The target is a bacterial protein containing an RNA polymerase sigma-70 region 2 domain, with this sequence: MFESYNEIAQKYKKPALKYERSLISLAKKGKKSARDELLYYQIGFLLYRVKNILYPSVLKYYGEDILQECFDLALKKIDTYNLRYRDKKGNLKPVYFRSYIWKGITGVIVSSIKKRKEILFSELSDNYENTI

The starting binder is a nanobody (VHH) of 123 residues: QVQLVESGGGLVQAGGSLRLSCAASGATFRIQQMTWFRQAPGKEREFVAAVESFDGSTTYLPSVKGRFTISRDNAKNTVYLQMSSLKPEDTAVYYCGGTSLVDSTDPEDYDYWGQGTQVTVSS

Predicted starting complex, target first:
């Protein structure tokens, strides 16, 4: 199911913010090893999100497919991450990559549930959809 | 839709203890970090303590570190603030906030707020 991902997640735990931002900078310039390492640091977070949001039945049958969709979004978000982001007061505000992609990841997982809704009974789906 | 409800505030003598609770309900998966803020009359909301939902890591306002402890009960979707060695300057309305950010101490980064619970520390 997720055994190889769990191994990577144990090895690649939350890095120092400056180091993560250096990986983002290199990945934006096209360095594939930096892009891969950056994504490895997200695997534990993405597994947590998928497991925490999906119903057990959806997780069982579609969890790996949905996780791949999350990776695809994360890859796209590297290009849009703003290394010079400033808060409303104009101060430079570096953020972890997982904070930047959080809402997008939620959207991917929720949309994937809706696509696969035919497996879920209406009462469970109604409650879940109302909380989203 | 996320709802946050604080409880546990009250009047306590200096040196005393209180435990605040923040119960979260609804779409709680939208919250990456739960945070306690406080606001004294005429002052801005001040960050107190935060706990991240993914890895349980905590962050504290330096003036409360060692006196306050934030914790989370995953089964109850509830975050606690155990306050010890209370001082009159801890008097404030304490608010529970929820955000999708990590390590944020800025109230404007928070999408969800509770109603607040009053803590009053008498000398």
């Amino acid at each position: 199911m997720f055994e190889s991902y769990n191994e990577i997640a144990q090895k690649y735990k939350k890095p120092a913010l400056k180091y993560e931002r250096s990986l983002i900078s290199l990945a934006k310039k096209g360095k594939k090893s930096a892009r891969d390492e950056l994504l490895y640091y997200q695997i534990g977070f993405l597994l947590y999100r998928v497991k925490n949001i999906l119903y057990p039945s959806v997780l069982k049958y579609y969890g790996e497919d949905i996780l791949q969709e999350c990776f695809d979004l994360a890859l796209k978000k590297i290009d849009t991450y703003n290394l010079r982001y400033r808060d409303k007061k104009g101060n430079l505000k570096p953020v972890y990559f997982r904070s930047y992609i959080w809402k997008g990841i939620t959207g991917v997982i929720v949309s994937s549930i809706k696509k696969r809704k035919e497996i879920l009974f209406s009462e469970l789906s109604d409650n879940y959809e109302n909380t989203i | 839709q996320v709802q946050l409800v604080e409880s546990g505030g009250g009047l306590v003598q200096a040196g005393g203890s209180l435990r605040l609770s923040c119960a979260a309900s609804g779409a709680t998966f939208r919250i990456q970090q739960m945070t306690w803020f406080r606001q004294a009359p005429g002052k801005e909301r001040e960050f107190v303590a935060a706990v991240e939902s993914f890895d349980g890591s905590t962050t504290y306002l330096p003036s409360v570190k060692g006196r306050f402890t934030i914790s989370r009960d995953n089964a109850k979707n509830t975050v606690y603030l155990q306050m010890s060695s209370l001082k009159p300057e801890d008097t404030a309305v304490y608010y529970c906030g929820g955000t999708s950010l990590v390590d944020s101490t800025d109230p404007e980064d928070y999408d969800y707020w509770g109603q607040g619970t009053q803590v009053t520390v008498s000398s």

Residues are numbered sequentially along each chain, with no antibody numbering scheme. The site is mostly helical and includes the target's F45, Y48, R49, I53, R98, S99, W102, K103 and T106, with K14, D87, K93 and Y96 in loops. It mixes aromatic surface with many positive charges. The nanobody's CDR1 lies against W102 and its surroundings, CDR2 reaches Y48 and R98, and CDR3 runs past S99 toward K93 and K103.

The structures and binding effects described here are a prediction model's best guesses, and none has been measured. Each round makes one edit to the current lead, the best design so far, which at first is the starting nanobody.

What happens when E52L puts a leucine in place of a CDR2 glutamate?

Result: Predicted affinity falls, and the starting design remains the lead. E52 forms salt bridges with the target's K14 and R98, which an uncharged leucine cannot do. The edited nanobody has no reliably modelled pose, so its contacts are unknown, but removing an acid from beside these positive charges is a plausible cause.

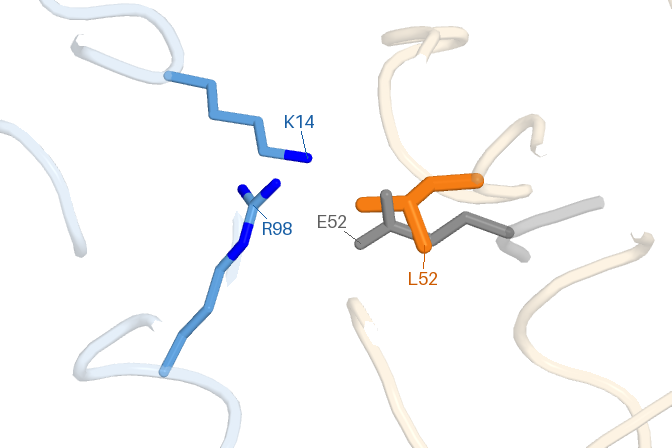
E52L is shown with the old side chain in gray, the new one in orange and the target's K14 and R98 in blue. Here and below, any dashes link polar atoms that lie close in one sampled model; a bond that most other predictions lack is treated as absent in the text.

How does the design fare with F54P, also in CDR2?

Result: The edit is predicted to weaken binding and is dropped. F54 rests against the target's G44, F45, Y48 and R98, a patch well suited to a broad aromatic ring. Proline offers much less surface and restricts the backbone. Either could matter, though the model cannot place this variant with confidence.

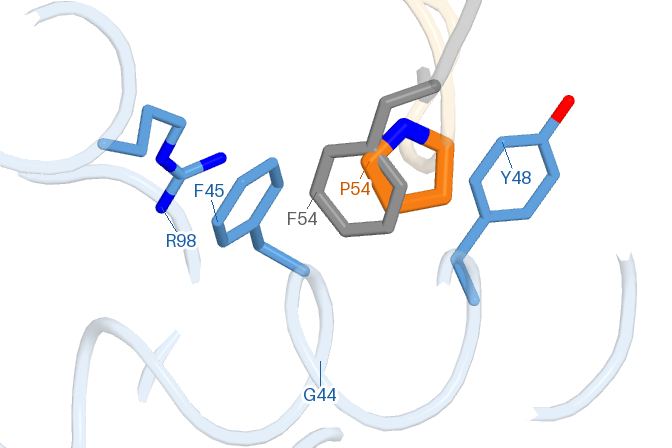
F54P is shown with the target's G44, F45, Y48 and R98.

What does Q32L do in CDR1?

Result: This design ranks lower than the lead. Q32 lies against the target's W102, and leucine might seem a natural partner for tryptophan. However, glutamine also has an amide that can form hydrogen bonds, and the site may need that polar tip. This is only an inference, since the leucine variant's pose is too uncertain to interpret.

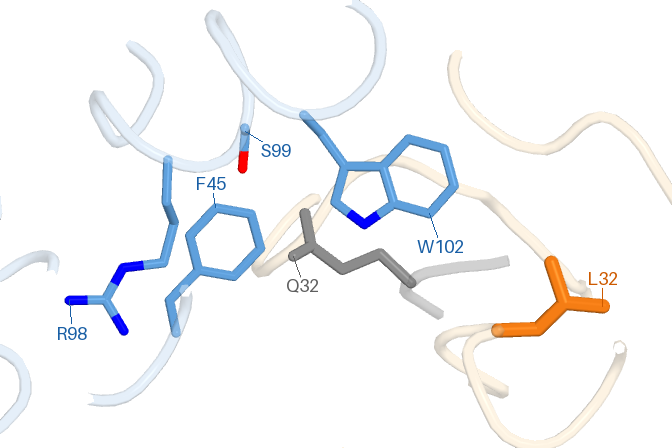
Q32L is shown near the target's F45, R98, S99 and W102.

Does L101I, an exchange of isomers in CDR3, make a difference?

Result: Predicted binding is improved, and L101I joins the current lead. L101 sits against the target's S99, whereas the isoleucine only grazes V95 and S99, so the contacts do not explain the gain. Isoleucine branches closer to the backbone, which may suit the shape of this loop.

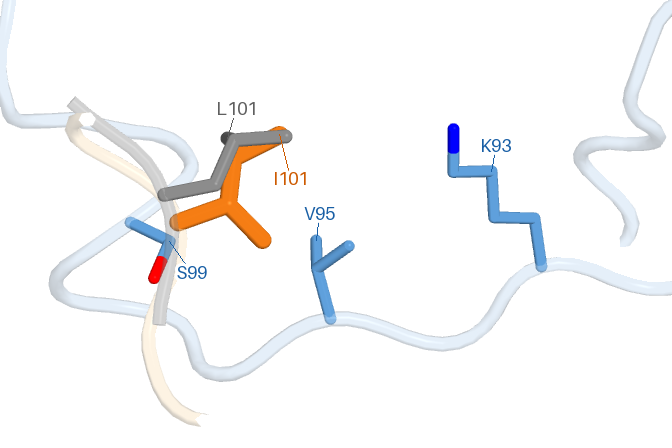
L101I is shown with the target's K93, V95 and S99.

What follows when E108D shortens an acidic side chain in CDR3?

Result: Predicted binding is unchanged, so the lead keeps E108. The glutamate just brushes the target's K88, and the aspartate makes similarly faint contact with K88 and K89. The charge is preserved and neither version forms a salt bridge, which probably leaves little for length to affect.

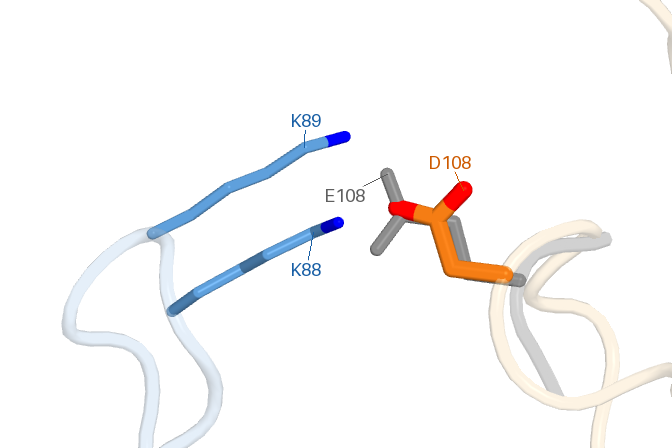
E108D is shown beside the target's K88 and K89.

How does the nanobody respond to I31A in CDR1?

Result: It ranks about level with the lead, and I31 stays. Isoleucine and alanine each make only glancing contact with the target's W102. The extra carbons of isoleucine appear to add little to the interface.

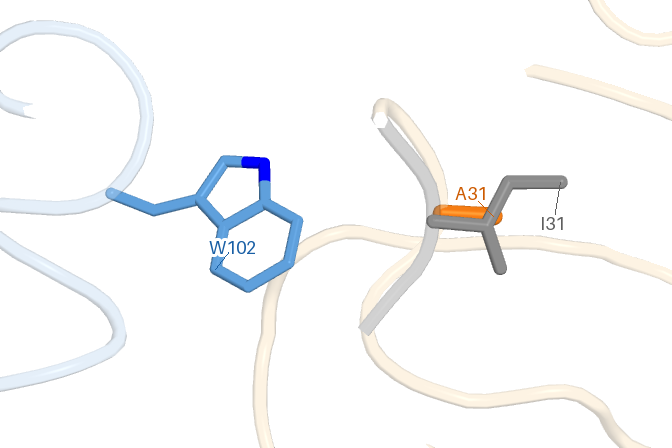
I31A is shown next to the target's W102.

What about R30L, which trades a CDR1 positive charge for a hydrophobic side chain?

Result: Predicted affinity holds steady, and the edit is not carried forward. R30 hydrogen-bonds to the target's W102 through the backbone, and L30 does the same. A backbone bond can survive a change of side chain, and the arginine's charge seems dispensable.

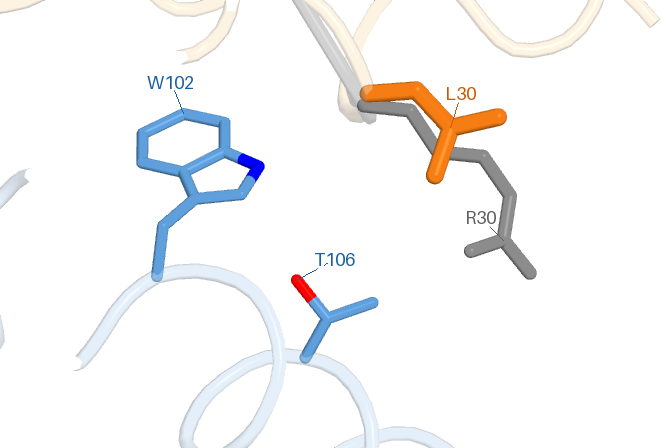
R30L is shown with the target's W102 and T106.

Where does V102P, in CDR3, leave the design?

Result: It is predicted to bind worse, so the lead keeps its valine. The binder's V102 lies against the target's Y96 and R98 and makes a backbone hydrogen bond to S99. Proline keeps a bond to S99 and nestles against F45, R98, S99 and W102, but the whole nanobody shifts.

In the new pose, the binder's S53 meets the target's Y48, I101 meets W102, and D103 meets Y96. Meanwhile the binder's F29 loses its backbone bond to R49 and its packing against I53 and T106. The rigid proline seems to win local contacts at the expense of CDR1's hold, a reminder to inspect the whole interface after an edit.

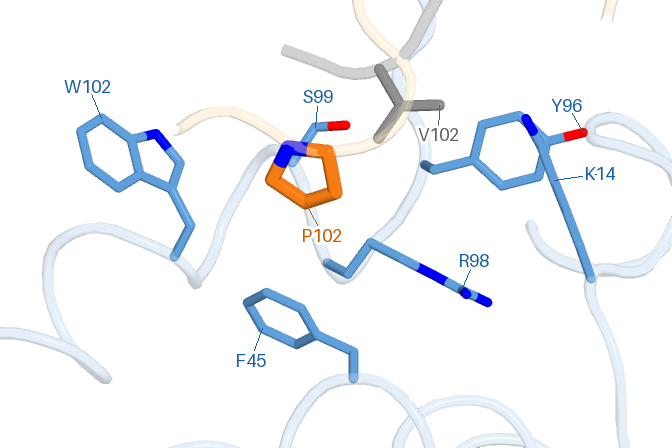
V102P is shown among the target's K14, F45, Y96, R98, S99 and W102.

What is the effect of F29D, an acid in place of a CDR1 aromatic?

Result: Predicted binding is reduced, and F29 is retained. The phenylalanine has a backbone hydrogen bond to the target's R49 and leans on I53 and T106. Aspartate preserves the bond and the I53 contact but loses T106, and the binder's V102 also comes away from the target's R98. A small, charged group is probably a poor cover for this largely nonpolar patch, even with R49 nearby.

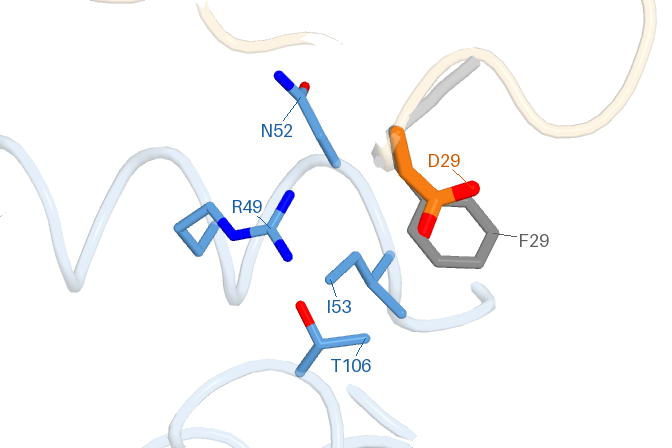
F29D is shown with the target's R49, N52, I53 and T106.

What happens when D55E lengthens an acidic side chain in CDR2?

Result: Predicted affinity rises, and D55E is carried forward alongside L101I. D55 pairs with the target's R98 in the starting model, but in the lead entering this round it only skims K14 and R98. Glutamate, longer by one carbon, forms a salt bridge with R98.

At the same time, the binder's E52 loses its salt bridges to K14 and R98. The acid at 55 seems to take over the pairing with R98, perhaps with better geometry. A design can therefore rank higher even as it gives up some charge pairs.

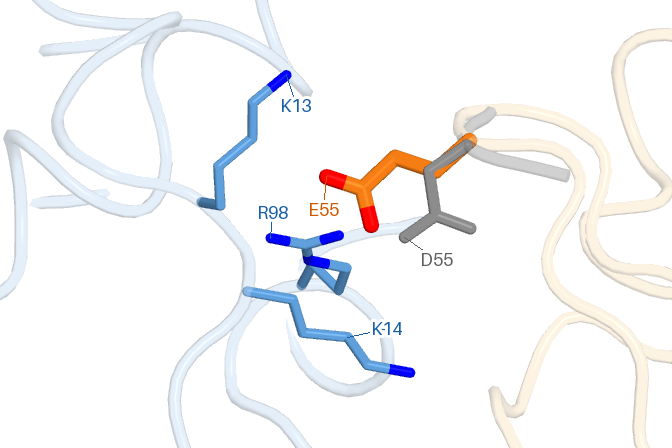
D55E is shown with the target's K13, K14 and R98.

How does S53A, which removes a hydroxyl from CDR2, compare with the lead?

Result: The two rank about the same, and S53 stays. Serine hydrogen-bonds to the target's Y48, while alanine is left in only light contact with it. The bond apparently adds little, perhaps because water can satisfy these groups about as well.

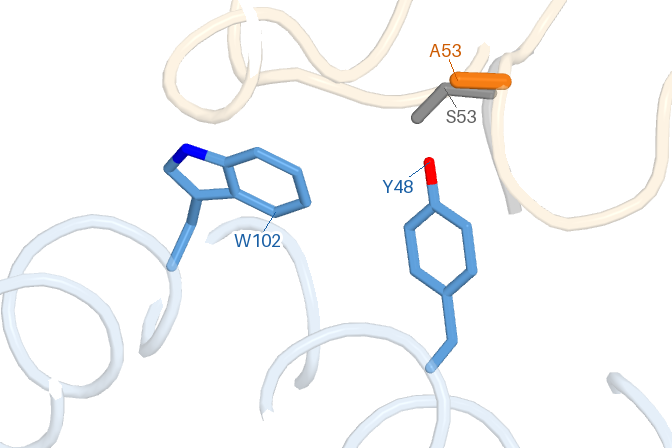
S53A is shown near the target's Y48 and W102.

What does a larger ring do in CDR1, with F29W?

Result: Predicted binding is essentially unchanged, so the lead keeps phenylalanine. F29 now covers the target's I53, T106 and V110. Tryptophan retains I53, T106 and the backbone bond to R49, though it no longer packs against V110. Taken with F29D, this suggests that the patch suits an aromatic side chain but gains nothing from extra size.

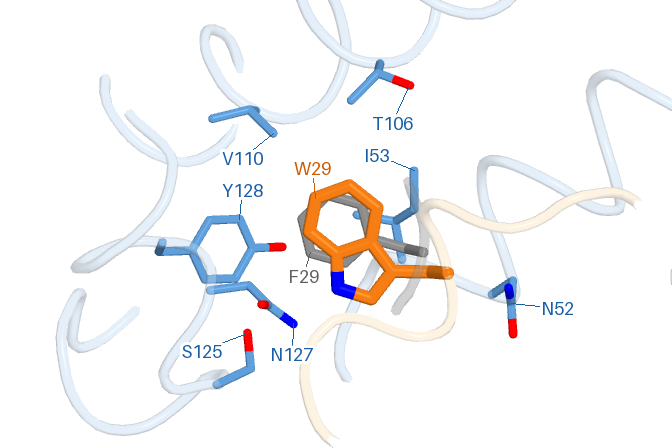
F29W is shown with the target's N52, I53, T106, V110, S125, N127 and Y128.

How does the design fare when V102A trims a CDR3 side chain?

Result: The edit is predicted to strengthen binding, and the current lead becomes D55E + L101I + V102A. Alanine gives up the valine's packing against the target's Y96 and R98 but keeps the backbone hydrogen bond to S99. Nearby, the binder's S100 gains contact with the target's K103.

A smaller side chain may let the loop settle more comfortably. Proline is also compact, but it constrains the backbone and comes with a shifted pose, so this position seems to favor a small residue without that constraint.

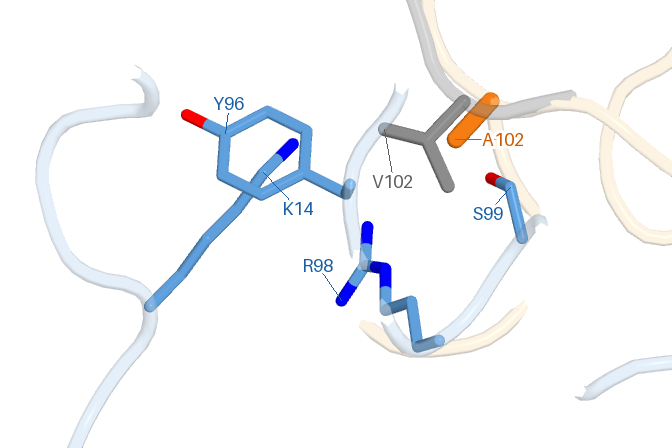
V102A is shown with the target's K14, Y96, R98 and S99.

What does I31Y, an aromatic substitution in CDR1, bring?

Result: Predicted affinity falls sharply, and the edit is discarded. Tyrosine, like isoleucine, hardly reaches the target's W102, and the binder's S100 loses its contact with K103. These changes alone do not explain so large a drop. Since alanine is tolerated here, one possibility is that the bulky ring disturbs the arrangement of the binder's own loops.

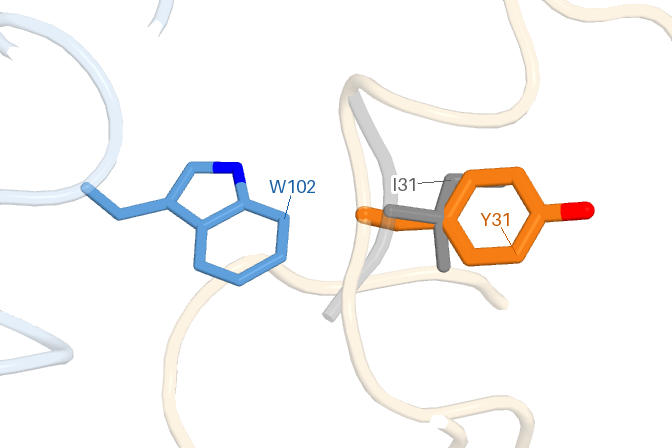
I31Y is shown next to the target's W102.

What happens with D109Y, which replaces a CDR3 acid with an aromatic?

Result: The design ranks lower, and D109 stays. The aspartate forms a salt bridge with the target's K93, whereas tyrosine merely brushes Y85, D87 and K93. The binder's D106 also loses the salt bridge it has with K93 in the lead. This lysine appears to need acidic partners, and loose contact with a ring does not compensate.

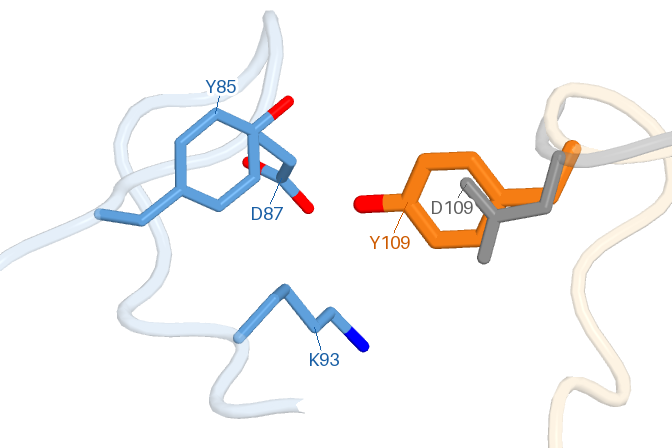
D109Y is shown with the target's Y85, D87 and K93.

How does R30G, which removes a CDR1 side chain entirely, affect the design?

Result: It is predicted to bind worse, and the lead keeps R30. Here the arginine lies against the target's T106 as well as making its backbone bond to W102. Glycine keeps the bond but loses the packing. Because leucine was tolerated in an earlier lead, the likely cost is lost side-chain surface or a floppier backbone, rather than lost charge.

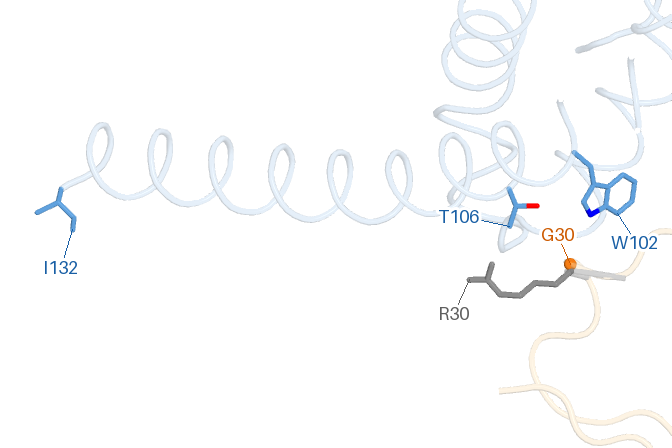
R30G is shown with the target's W102, T106 and I132.

The best design overall is D55E + L101I + V102A. It ranks far higher than the starting nanobody, and its interface is predicted with confidence. Its sequence is: QVQLVESGGGLVQAGGSLRLSCAASGATFRIQQMTWFRQAPGKEREFVAAVESFEGSTTYLPSVKGRFTISRDNAKNTVYLQMSSLKPEDTAVYYCGGTSIADSTDPEDYDYWGQGTQVTVSS

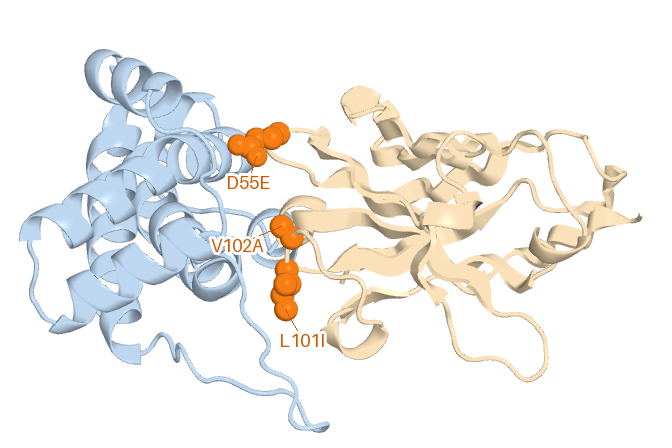
The final complex is shown with the target in pale blue, the binder in pale orange and the side chains that differ from the start as orange spheres.

For this target, the predictions favor a binder that covers the helical surface with aromatic rings and meets the surrounding positive charges with acids. The binder's F29, for which tryptophan also serves, covers I53, T106 and V110, while F54 covers G44, F45, Y48 and R98. Its Q32 lies against W102 and, in the final model, hydrogen-bonds to S99. Backbone bonds from binder positions 29, 30 and 102 reach the target's R49, W102 and S99, respectively.

Among the acids, the predictions favor glutamate at 55 for the target's R98 and aspartate at 109 for K93. The binder's D103, D106 and D111 pair with K14, K93 and K103, although no round edits them. In CDR3, isoleucine is preferred at 101 and alanine at 102. The binder tolerates leucine at 30, alanine at 31 or 53, and aspartate at 108.

The predictions argue against proline at 54 or 102, aspartate at 29, glycine at 30, leucine at 32 and tyrosine at 109. Leucine at 52 is also disfavored, though it is tried only while E52 still holds its salt bridges. Above all, they advise against tyrosine at 31, where a residue that scarcely meets the target can still cost a great deal of predicted affinity.